The target is a bacterial protein-tyrosine-phosphatase: MKFVTTLHKGWSILTRRLREQGVWVTLQWAWGRGLSYVTGVPVLRYSRVTPQLYVGPQFNAAGKRALEREGITAVVNLRTEFDDAAHGLAFPHYCYLPTIDDDSPSAEHFQRGVDFIRAQIAAGRKVYIHCKAGVGRAPTLAAAYLIAEGDTLDGAIARIKQARPFITITPPQMAALRTYAAELEQLRD

The starting antibody Fv, numbered sequentially along each chain, is: VH: QVQLVQSGAEVKKPGSSVKVSCKASGYTNIIDAISWVRQAPGQGLEYLGYIFLNSRYANYNEKFKGRVTITADKSTSTAYMELSSLRSEDTAVYYCARSRPPRRFNLDYDVWGQGTMVTVSS VL: DVVMTQSPLSLPVTLGQPASISCRSSQSYVHSGGKIEVNWFQQRPGQSPRRLIYKTSNRASGVPDRFSGSGSGTDFTLKISRVEAEDVGVYYCMQGSQLPFTFGQGTKLEIK

A model of the two together, with the target as the first chain:
């Protein structure tokens, strides 16, 4: 029954994505997320948002080695359910920001994550931001960083979608991004 | 206006440590950063490190790695800089400076503390 | 490291005359993908530094309009249109975007 339940979940997700994102983006999702789910190795074509900023799914030991070959030394993990450090997967520069799936990082976690990413990039390092699938929590923090660096909210999301077209930012995550963008505008006035 | 108030002057022996405080008057902002800068007598300004007050994420000039520690107490809006294994060449005025980084990360030191003289002599 | 080089290091000026201080960076871009931007500080004798200019050309609040900043690429300039007696002190440029943050050597402005 676990196998049949998994197939029904997969079919439901597929049909929803077809309706909401279209055929082409759904195929990119099936390839990018599907391959990384099976192998534990992120598909880097779908993760590189900027030369220094990557967004992607959870990785295993093989995936860690692939990220290391890409020159990544800094990681933000948004998973409540899995701490990379507890599983021997931590990178030398590790920021753990546990966030409930489909929910937004707390205001404190937003700013801690942005501060970490700014500092790592200012030091010349590449940063990989991840959650489980790399479509919700991790893109949300990546967008917050891009907004802090001067992008509009829509512009930040568009940049992430250029690399990772199948991201799915939830209504709570979108609301948190709007609040963050507005707060930064007040601070700059 | 916002003010940064630092702790008083200190005289220290070589090999000891010093801890300088920097209290921000007024409310802190989620983006506030406190940097530490020193100036030896008759010399220019030298960056030591910084801390984001809210997140308490700190970064250091590699020149001072292992000797400098920067911490913050968010509830009192106070940053601390500790320099260990003091040498006579560490004699300087130590300043704290605040930044509220705009778009494009840039710590621009919009407010400075009054400075803390640290004298290291045997 | 990004080296910030100021010239001149000593600048004697007659009251009421213009002054110009140059700052050159060793590179034009930072790791974050942006261009170098320069902050300018004034340190009067016996005082803490104060910010004059941020992000190359923006004058800080309370700074007289005789101070202006300009520049692009690696070359940056602080100008004082008419030097006044209270302008005596040391002027520093700084970049605050790429670790470690770095200052110029300072330019001592004096009245002739």
């Amino acid at each position: 029954m676990k196998f049949v339940t998994t197939l029904h979940k997969g079919w439901s997700i597929l049909t929803r994505r077809l309706r909401e994102q279209g055929v082409w983006v759904t195929l990119q999702w099936a390839w990018g997320r599907g391959l990384s789910y099976v192998t534990g190795v992120p598909v880097l074509r779908y993760s590189r948002v900027t030369p220094q900023l990557y967004v992607g799914p959870q990785f295993n030991a093989a995936g860690k080695r692939a990220l290391e070959r890409e020159g990544i030394t800094a990681v933000v993990n948004l998973r409540t359910e899995f701490d990379d450090a507890a599983h021997g997967l931590a990178f030398p520069h590790y920021c753990y920001l546990p966030t409930i799936d489909d929910d937004s990082p707390s205001a404190e976690h937003f700013q801690r994550g942005v501060d970490f990413i700014r500092a790592q990039i200012a030091a010349g390092r590449k940063v990989y931001i991840h959650c489980k699938a790399g479509v919700g929590r991790a893109p949300t923090l990546a967008a917050a960083y891009l907004i802090a660096e001067g992008d509009t909210l829509d512009g930040a999301i568009a940049r992430i979608k250029q690399a990772r077209p199948f991201i799915t930012i939830t209504p709570p995550q979108m609301a948190a991004l709007r609040t963050y963008a507005a707060e930064l505008e007040q601070l700059r006035d | 206006q916002v003010q940064l108030v630092q702790s008083g002057a200190e005289v220290k022996k070589p090999g000891s440590s010093v801890k300088v405080s920097c209290k921000a008057s007024g409310y802190t902002n989620i983006i506030d950063a406190i940097s530490w800068v020193r100036q030896a007598p008759g010399q220019g300004l030298e960056y030591l490190g910084y801390i984001f007050l809210n997140s308490r994420y700190a970064n250091y000039n590699e020149k001072f790695k292992g000797r400098v520690t920067i911490t913050a107490d968010k509830s009192t809006s106070t940053a601390y800089m500790e320099l260990s294994s003091l040498r006579s060449e560490d004699t300087a005025v130590y300043y704290c400076a605040r930044s509220r980084p705009p778009r494009r990360f840039n710590l621009d030191y919009d407010v400075w503390g009054q400075g803390t003289m640290v004298t290291v002599s045997s | 490291d990004v080296v910030m080089t100021q010239s001149p290091l000593s600048l004697p000026v007659t009251l009421g005359q213009p002054a110009s201080i140059s700052c050159r960076s060793s590179q034009s871009y930072v790791h974050s993908g942006g261009k170098i931007e320069v902050n300018w500080f004034q340190q009067r004798p016996g005082q803490s530094p104060r910010r004059l200019i941020y992000k190359t050309s923006n004058r800080a609040s309370g700074v007289p309009d005789r101070f202006s900043g300009s520049g692009s690429g690696t070359d940056f300039t602080l100008k004082i249109s008419r030097v006044e007696a209270e302008d005596v002190g040391v002027y520093y440029c700084m970049q605050g975007s790429q670790l470690p943050f770095t200052f110029g050597q300072g330019t001592k402005l004096e009245i002739k």

All structures and binding effects here are computed predictions, not measurements.

What is the predicted binding consequence of heavy-chain Y57F with R104G? Enhanced binding. In CDR-H2, F57 gives up tyrosine's hydrogen bond to target Q120 and lies against target R112, D115 and F116. In CDR-H3, an arginine that only grazed the target becomes a glycine whose backbone hydrogen-bonds to that of target A148. Either replacement could explain the gain, and this variant becomes the parent, the best design so far and the basis for further changes.

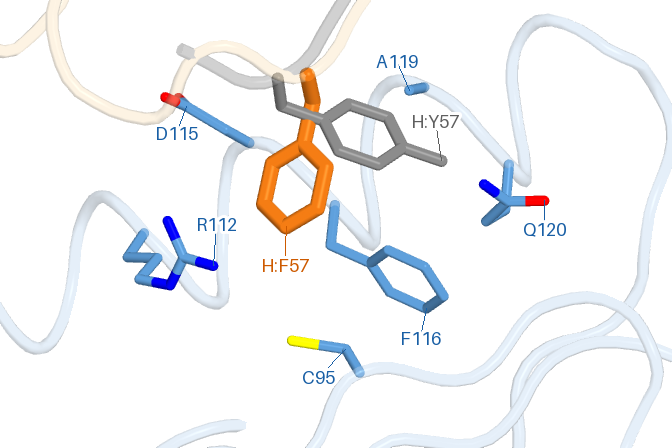
Heavy-chain Y57F, with the old side chain gray, the new one orange, and target residues including R112, F116 and Q120 blue. Only one of the repeated predictions is pictured each time, with dashes for its possible hydrogen bonds; only those that persist from model to model count as bonds in the text.

Is modelled binding tighter, looser or the same with heavy-chain R100T and G104L? Much looser. Position 100 in CDR-H3 only brushes target L187 either way. L104 rests against target E149 but loses the backbone bond to A148, and light-chain H31 loses its bond to target Q52. New backbone bonds from heavy-chain P102 and R103 apparently cannot compensate, so the parent stays.

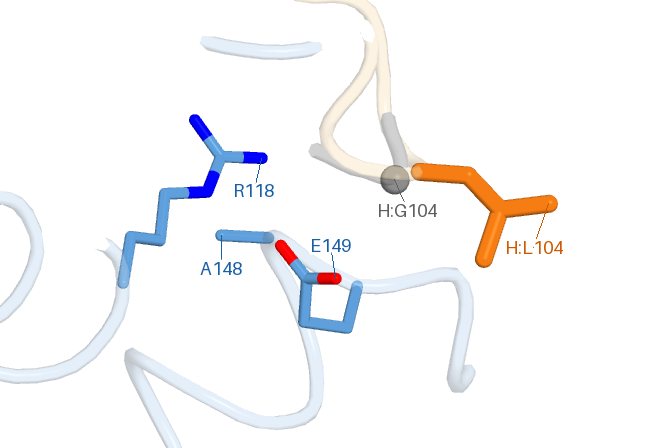
Heavy-chain G104L beside target R118, A148 and E149.

Does the heavy-chain N29T and N54Y variant show enhanced predicted affinity over the parent? Yes, enhanced. T29 in CDR-H1 sits against target L187 just as asparagine did, and position 54 in CDR-H2 still only skims target E108. These contacts do not explain the gain, but both replacements carry forward.

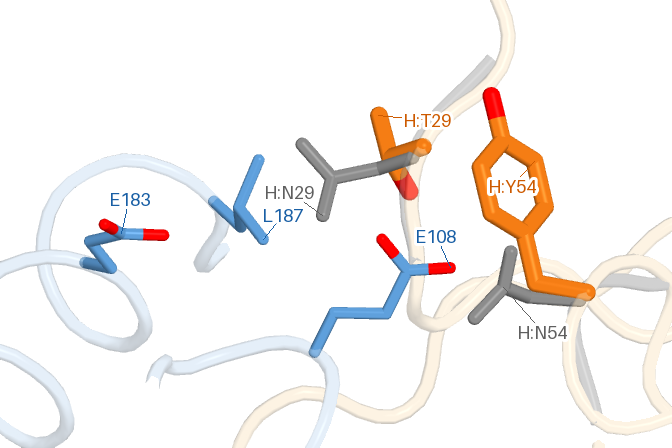
Heavy-chain N29T and N54Y with target E108, E183 and L187.

Are heavy-chain S55T and G104S expected to make the antibody stickier? No, likely less sticky, and neither is kept. T55 in CDR-H2 retains the hydrogen bond to target D115 but loses the backbone bond to target R112. S104 loses the backbone bond to target A148. Slightly larger side chains may disturb the fit of either loop.

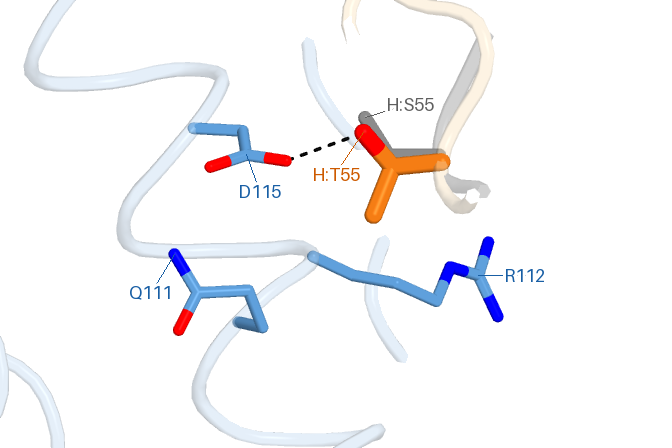
Heavy-chain S55T beside target Q111, R112 and D115.

What do heavy-chain P102D and F105N do to predicted binding? They reduce it, so the parent stands. D102 gains a salt bridge to target R188, while N105 keeps contact with target A122 but loses the ring's packing against R118. Heavy-chain P101 and G104 also lose backbone bonds to the target. The new charge pair may be too little return for removing a rigid proline and an aromatic ring from CDR-H3.

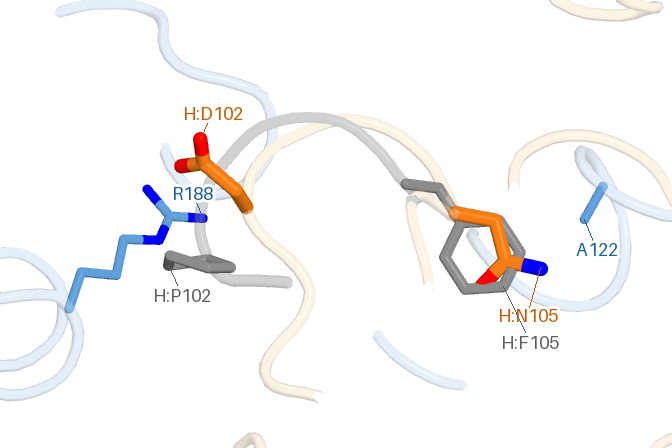
Heavy-chain P102D and F105N near target A122 and R188, with the old binder laid onto the new pose.

Tighter, looser or the same: what is the prediction for heavy-chain Y50W with F57R? Far looser, and both are dropped. W50 in CDR-H2 makes fuller contact with target A119, but R57 brings a positive charge close to target R112. The salt bridge from heavy-chain K74 to target E108 also disappears. Repulsion is a plausible cause, though the bulky tryptophan may contribute.

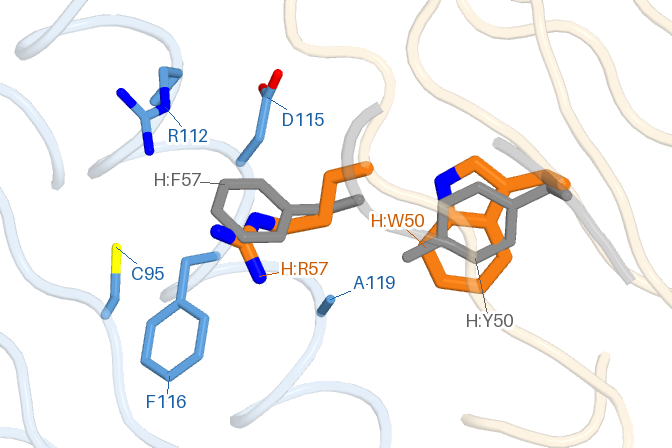
Heavy-chain F57R and Y50W with target R112, F116 and A119.

Does pairing heavy-chain Y54L with light-chain Y54F enhance computed affinity? No, it is comparable, and the parent stays. The leucine settles against target E108, Q111 and R112, where tyrosine made only glancing contact with E108, but heavy-chain F57 loses contact with target R112. The light-chain framework replacement gives up a faint touch on target D189. These shifts may simply balance.

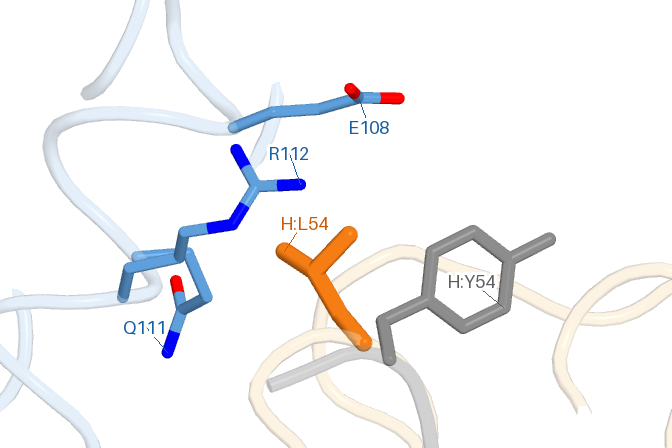
Heavy-chain Y54L beside target E108, Q111 and R112.

Is light-chain I36L predicted to make the antibody stickier? No, binding is likely unchanged. Neither side chain at this CDR-L1 position makes lasting contact with the target, which probably explains why such a conservative swap matters little. It is not adopted.

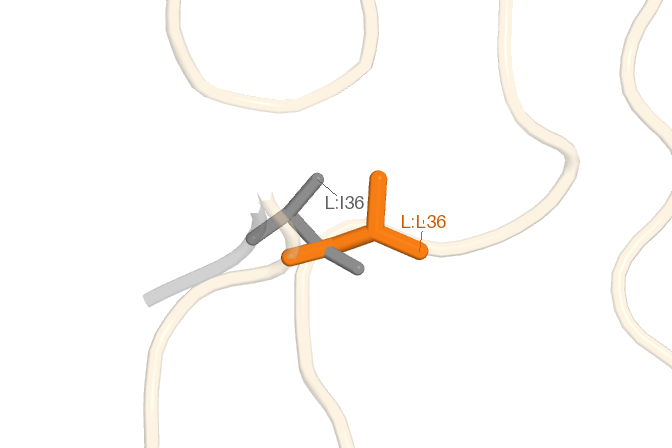
Light-chain I36L, with no target residue close enough to draw.

How does modelled binding respond to heavy-chain R103Y with G104S? It is essentially unaltered, so the parent remains. Y103 removes a positive charge near target R188, lies against target A148, L184 and R188, and hydrogen-bonds to target E185. This time S104 preserves the backbone bond to target A148, so serine does not necessarily break it. The contacts look favorable and leave the lack of improvement unexplained.

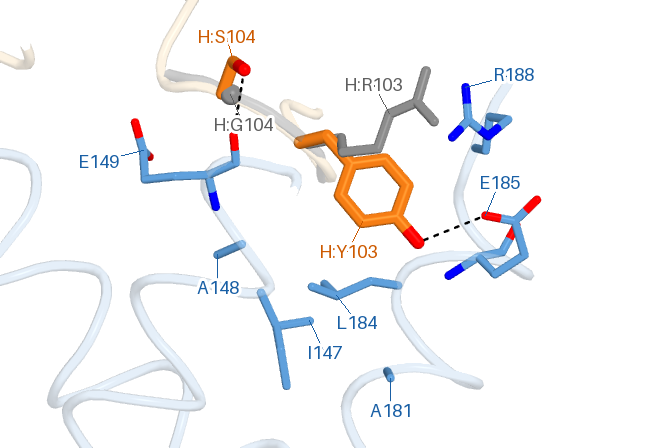
Heavy-chain R103Y and G104S with target A148, E149, L184, E185 and R188.

Does heavy-chain P101V give tighter, looser or the same predicted binding? Tighter, and this variant becomes the parent. The CDR-H3 position keeps its backbone bond to target R118. The visible change is in CDR-H1, where heavy-chain I30 leaves target A107 and E108 for Y180, E183 and L187. This lone replacement earns the credit, perhaps because removing proline's constraint lets the antibody settle with I30 on a more hydrophobic patch.

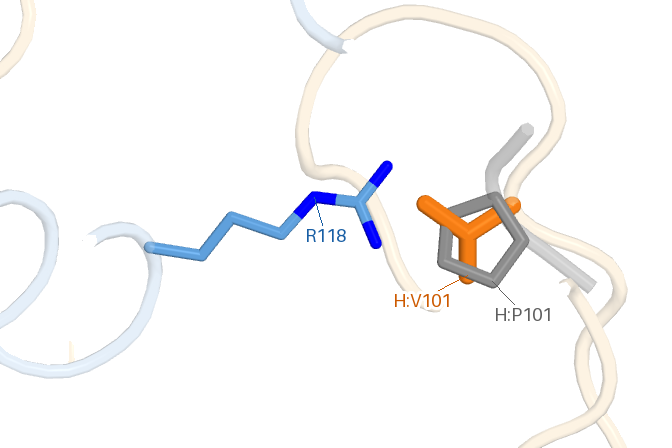
Heavy-chain P101V beside target R118.

Does the heavy-chain Y50F and S55P variant improve on the parent's predicted affinity? No, affinity is greatly diminished, and the variant is set aside. Position 50 hardly reaches target A119 with either ring. P55 loses serine's hydrogen bonds to target R112 and D115, and neighboring heavy-chain Y54 loses its packing on target E108 and Q111. Proline has neither a hydroxyl nor a backbone NH, making it the likelier cause.

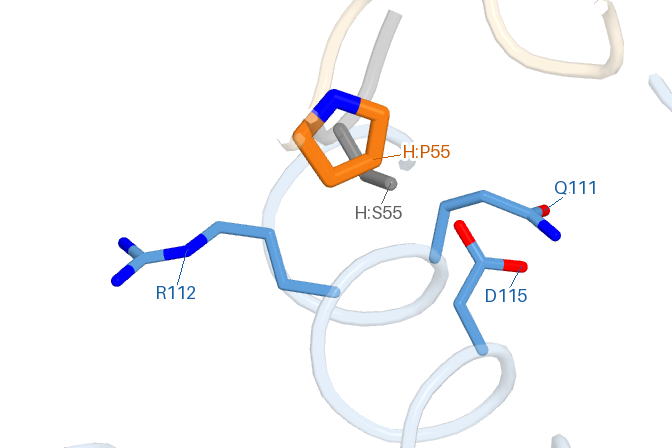
Heavy-chain S55P with target Q111, R112 and D115.

Should we expect a stickier antibody from heavy-chain I30D and S55D? No, it is predicted to be far less sticky, and the parent is retained. The variant cannot be placed reliably on the target, so its contacts are unknown. Aspartate plausibly suits neither site: heavy-chain I30 occupied a largely hydrophobic patch that includes acidic target E183, and S55 bonded to acidic target D115.

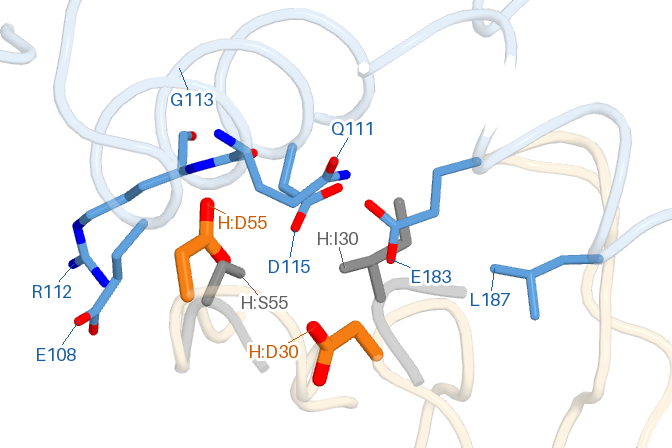
Heavy-chain S55D and I30D laid onto the parent's pose, near target Q111, D115, E183 and L187.

What is the computed effect of heavy-chain Y54R with P102Q? Sharply reduced binding, so neither carries forward. Y54 lay against target E108 and Q111, whereas R54 finds no stable partner. Q102 trades proline's contacts with target R188 for a backbone bond to target R118. Heavy-chain I30 also comes away from target Y180, E183 and L187, suggesting that the disruption spreads beyond the altered loops.

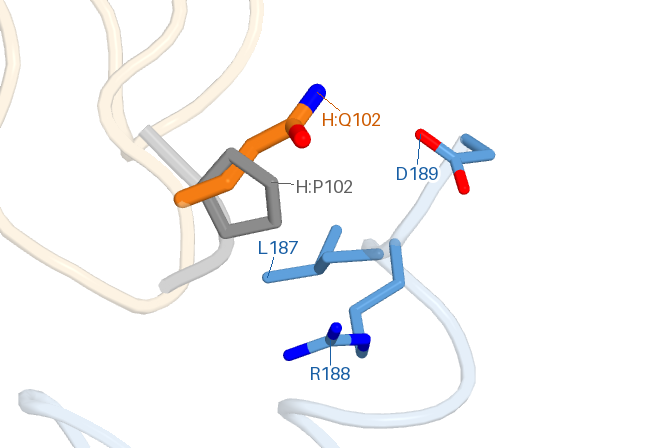
Heavy-chain P102Q near target L187, R188 and D189.

Is the prediction for heavy-chain I30V with G104A tighter, looser or the same? Much looser, leaving the parent in place. Valine is just one carbon smaller, yet it only grazes target Q111, E183 and L187 and no longer packs against Y180 or L184. A104 keeps the backbone bond to target A148 but loses the one to R118, and CDR-H2 loses some packing too. Either replacement could be responsible.

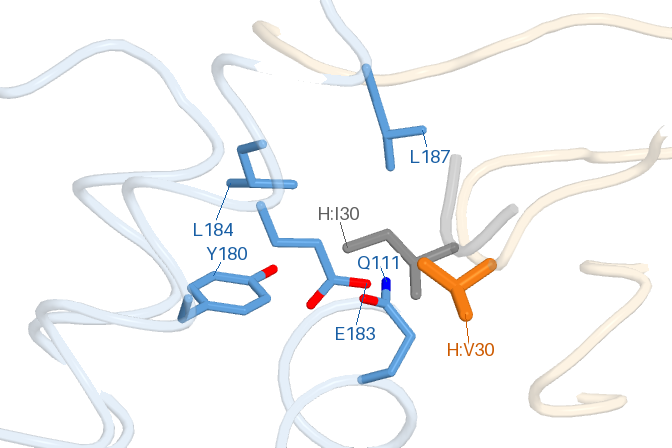
Heavy-chain I30V with target Q111, Y180, E183, L184 and L187.

The best design overall carries heavy-chain N29T, N54Y, Y57F, P101V and R104G, and is predicted to bind far better than the start, with a confidently modelled interface: VH: QVQLVQSGAEVKKPGSSVKVSCKASGYTTIIDAISWVRQAPGQGLEYLGYIFLYSRFANYNEKFKGRVTITADKSTSTAYMELSSLRSEDTAVYYCARSRVPRGFNLDYDVWGQGTMVTVSS VL: DVVMTQSPLSLPVTLGQPASISCRSSQSYVHSGGKIEVNWFQQRPGQSPRRLIYKTSNRASGVPDRFSGSGSGTDFTLKISRVEAEDVGVYYCMQGSQLPFTFGQGTKLEIK

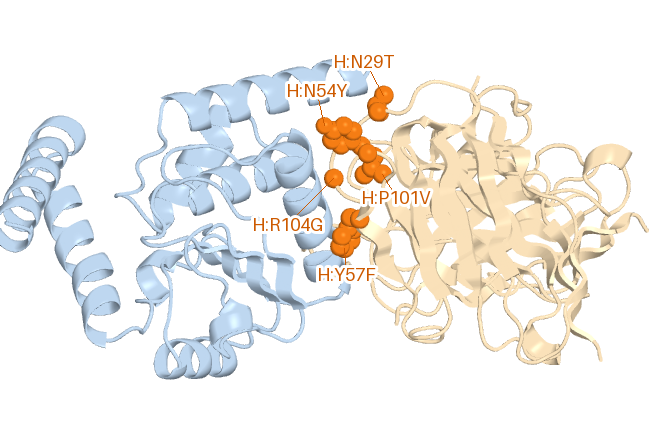
The final complex, with the target pale blue, the antibody pale orange and side chains that differ from the start as orange spheres.

On this mostly helical site, the predictions favor close packing supported by backbone hydrogen bonds. In CDR-H1, that means a full-sized hydrophobic isoleucine at heavy-chain 30 against target Y180, L184 and L187. In CDR-H2, they favor an uncharged tyrosine or leucine at heavy-chain 54, a small serine at 55 bonding to target R112 and D115, and phenylalanine at 57 against target F116.

In CDR-H3, they favor valine over proline at heavy-chain 101, with P102 against target R188, G104 bonding to target R118 and A148, and aromatic F105 against target R118 and A122. Light-chain H31 and L99, never varied, cover the target around A122 to G124.

The predictions argue against adding charge at heavy-chain 30, 54, 55 or 57, shrinking I30, replacing S55 or P102, and enlarging G104, although S104 is tolerated alongside Y103. Most of these lessons come from paired replacements, so the individual preferences remain inferences.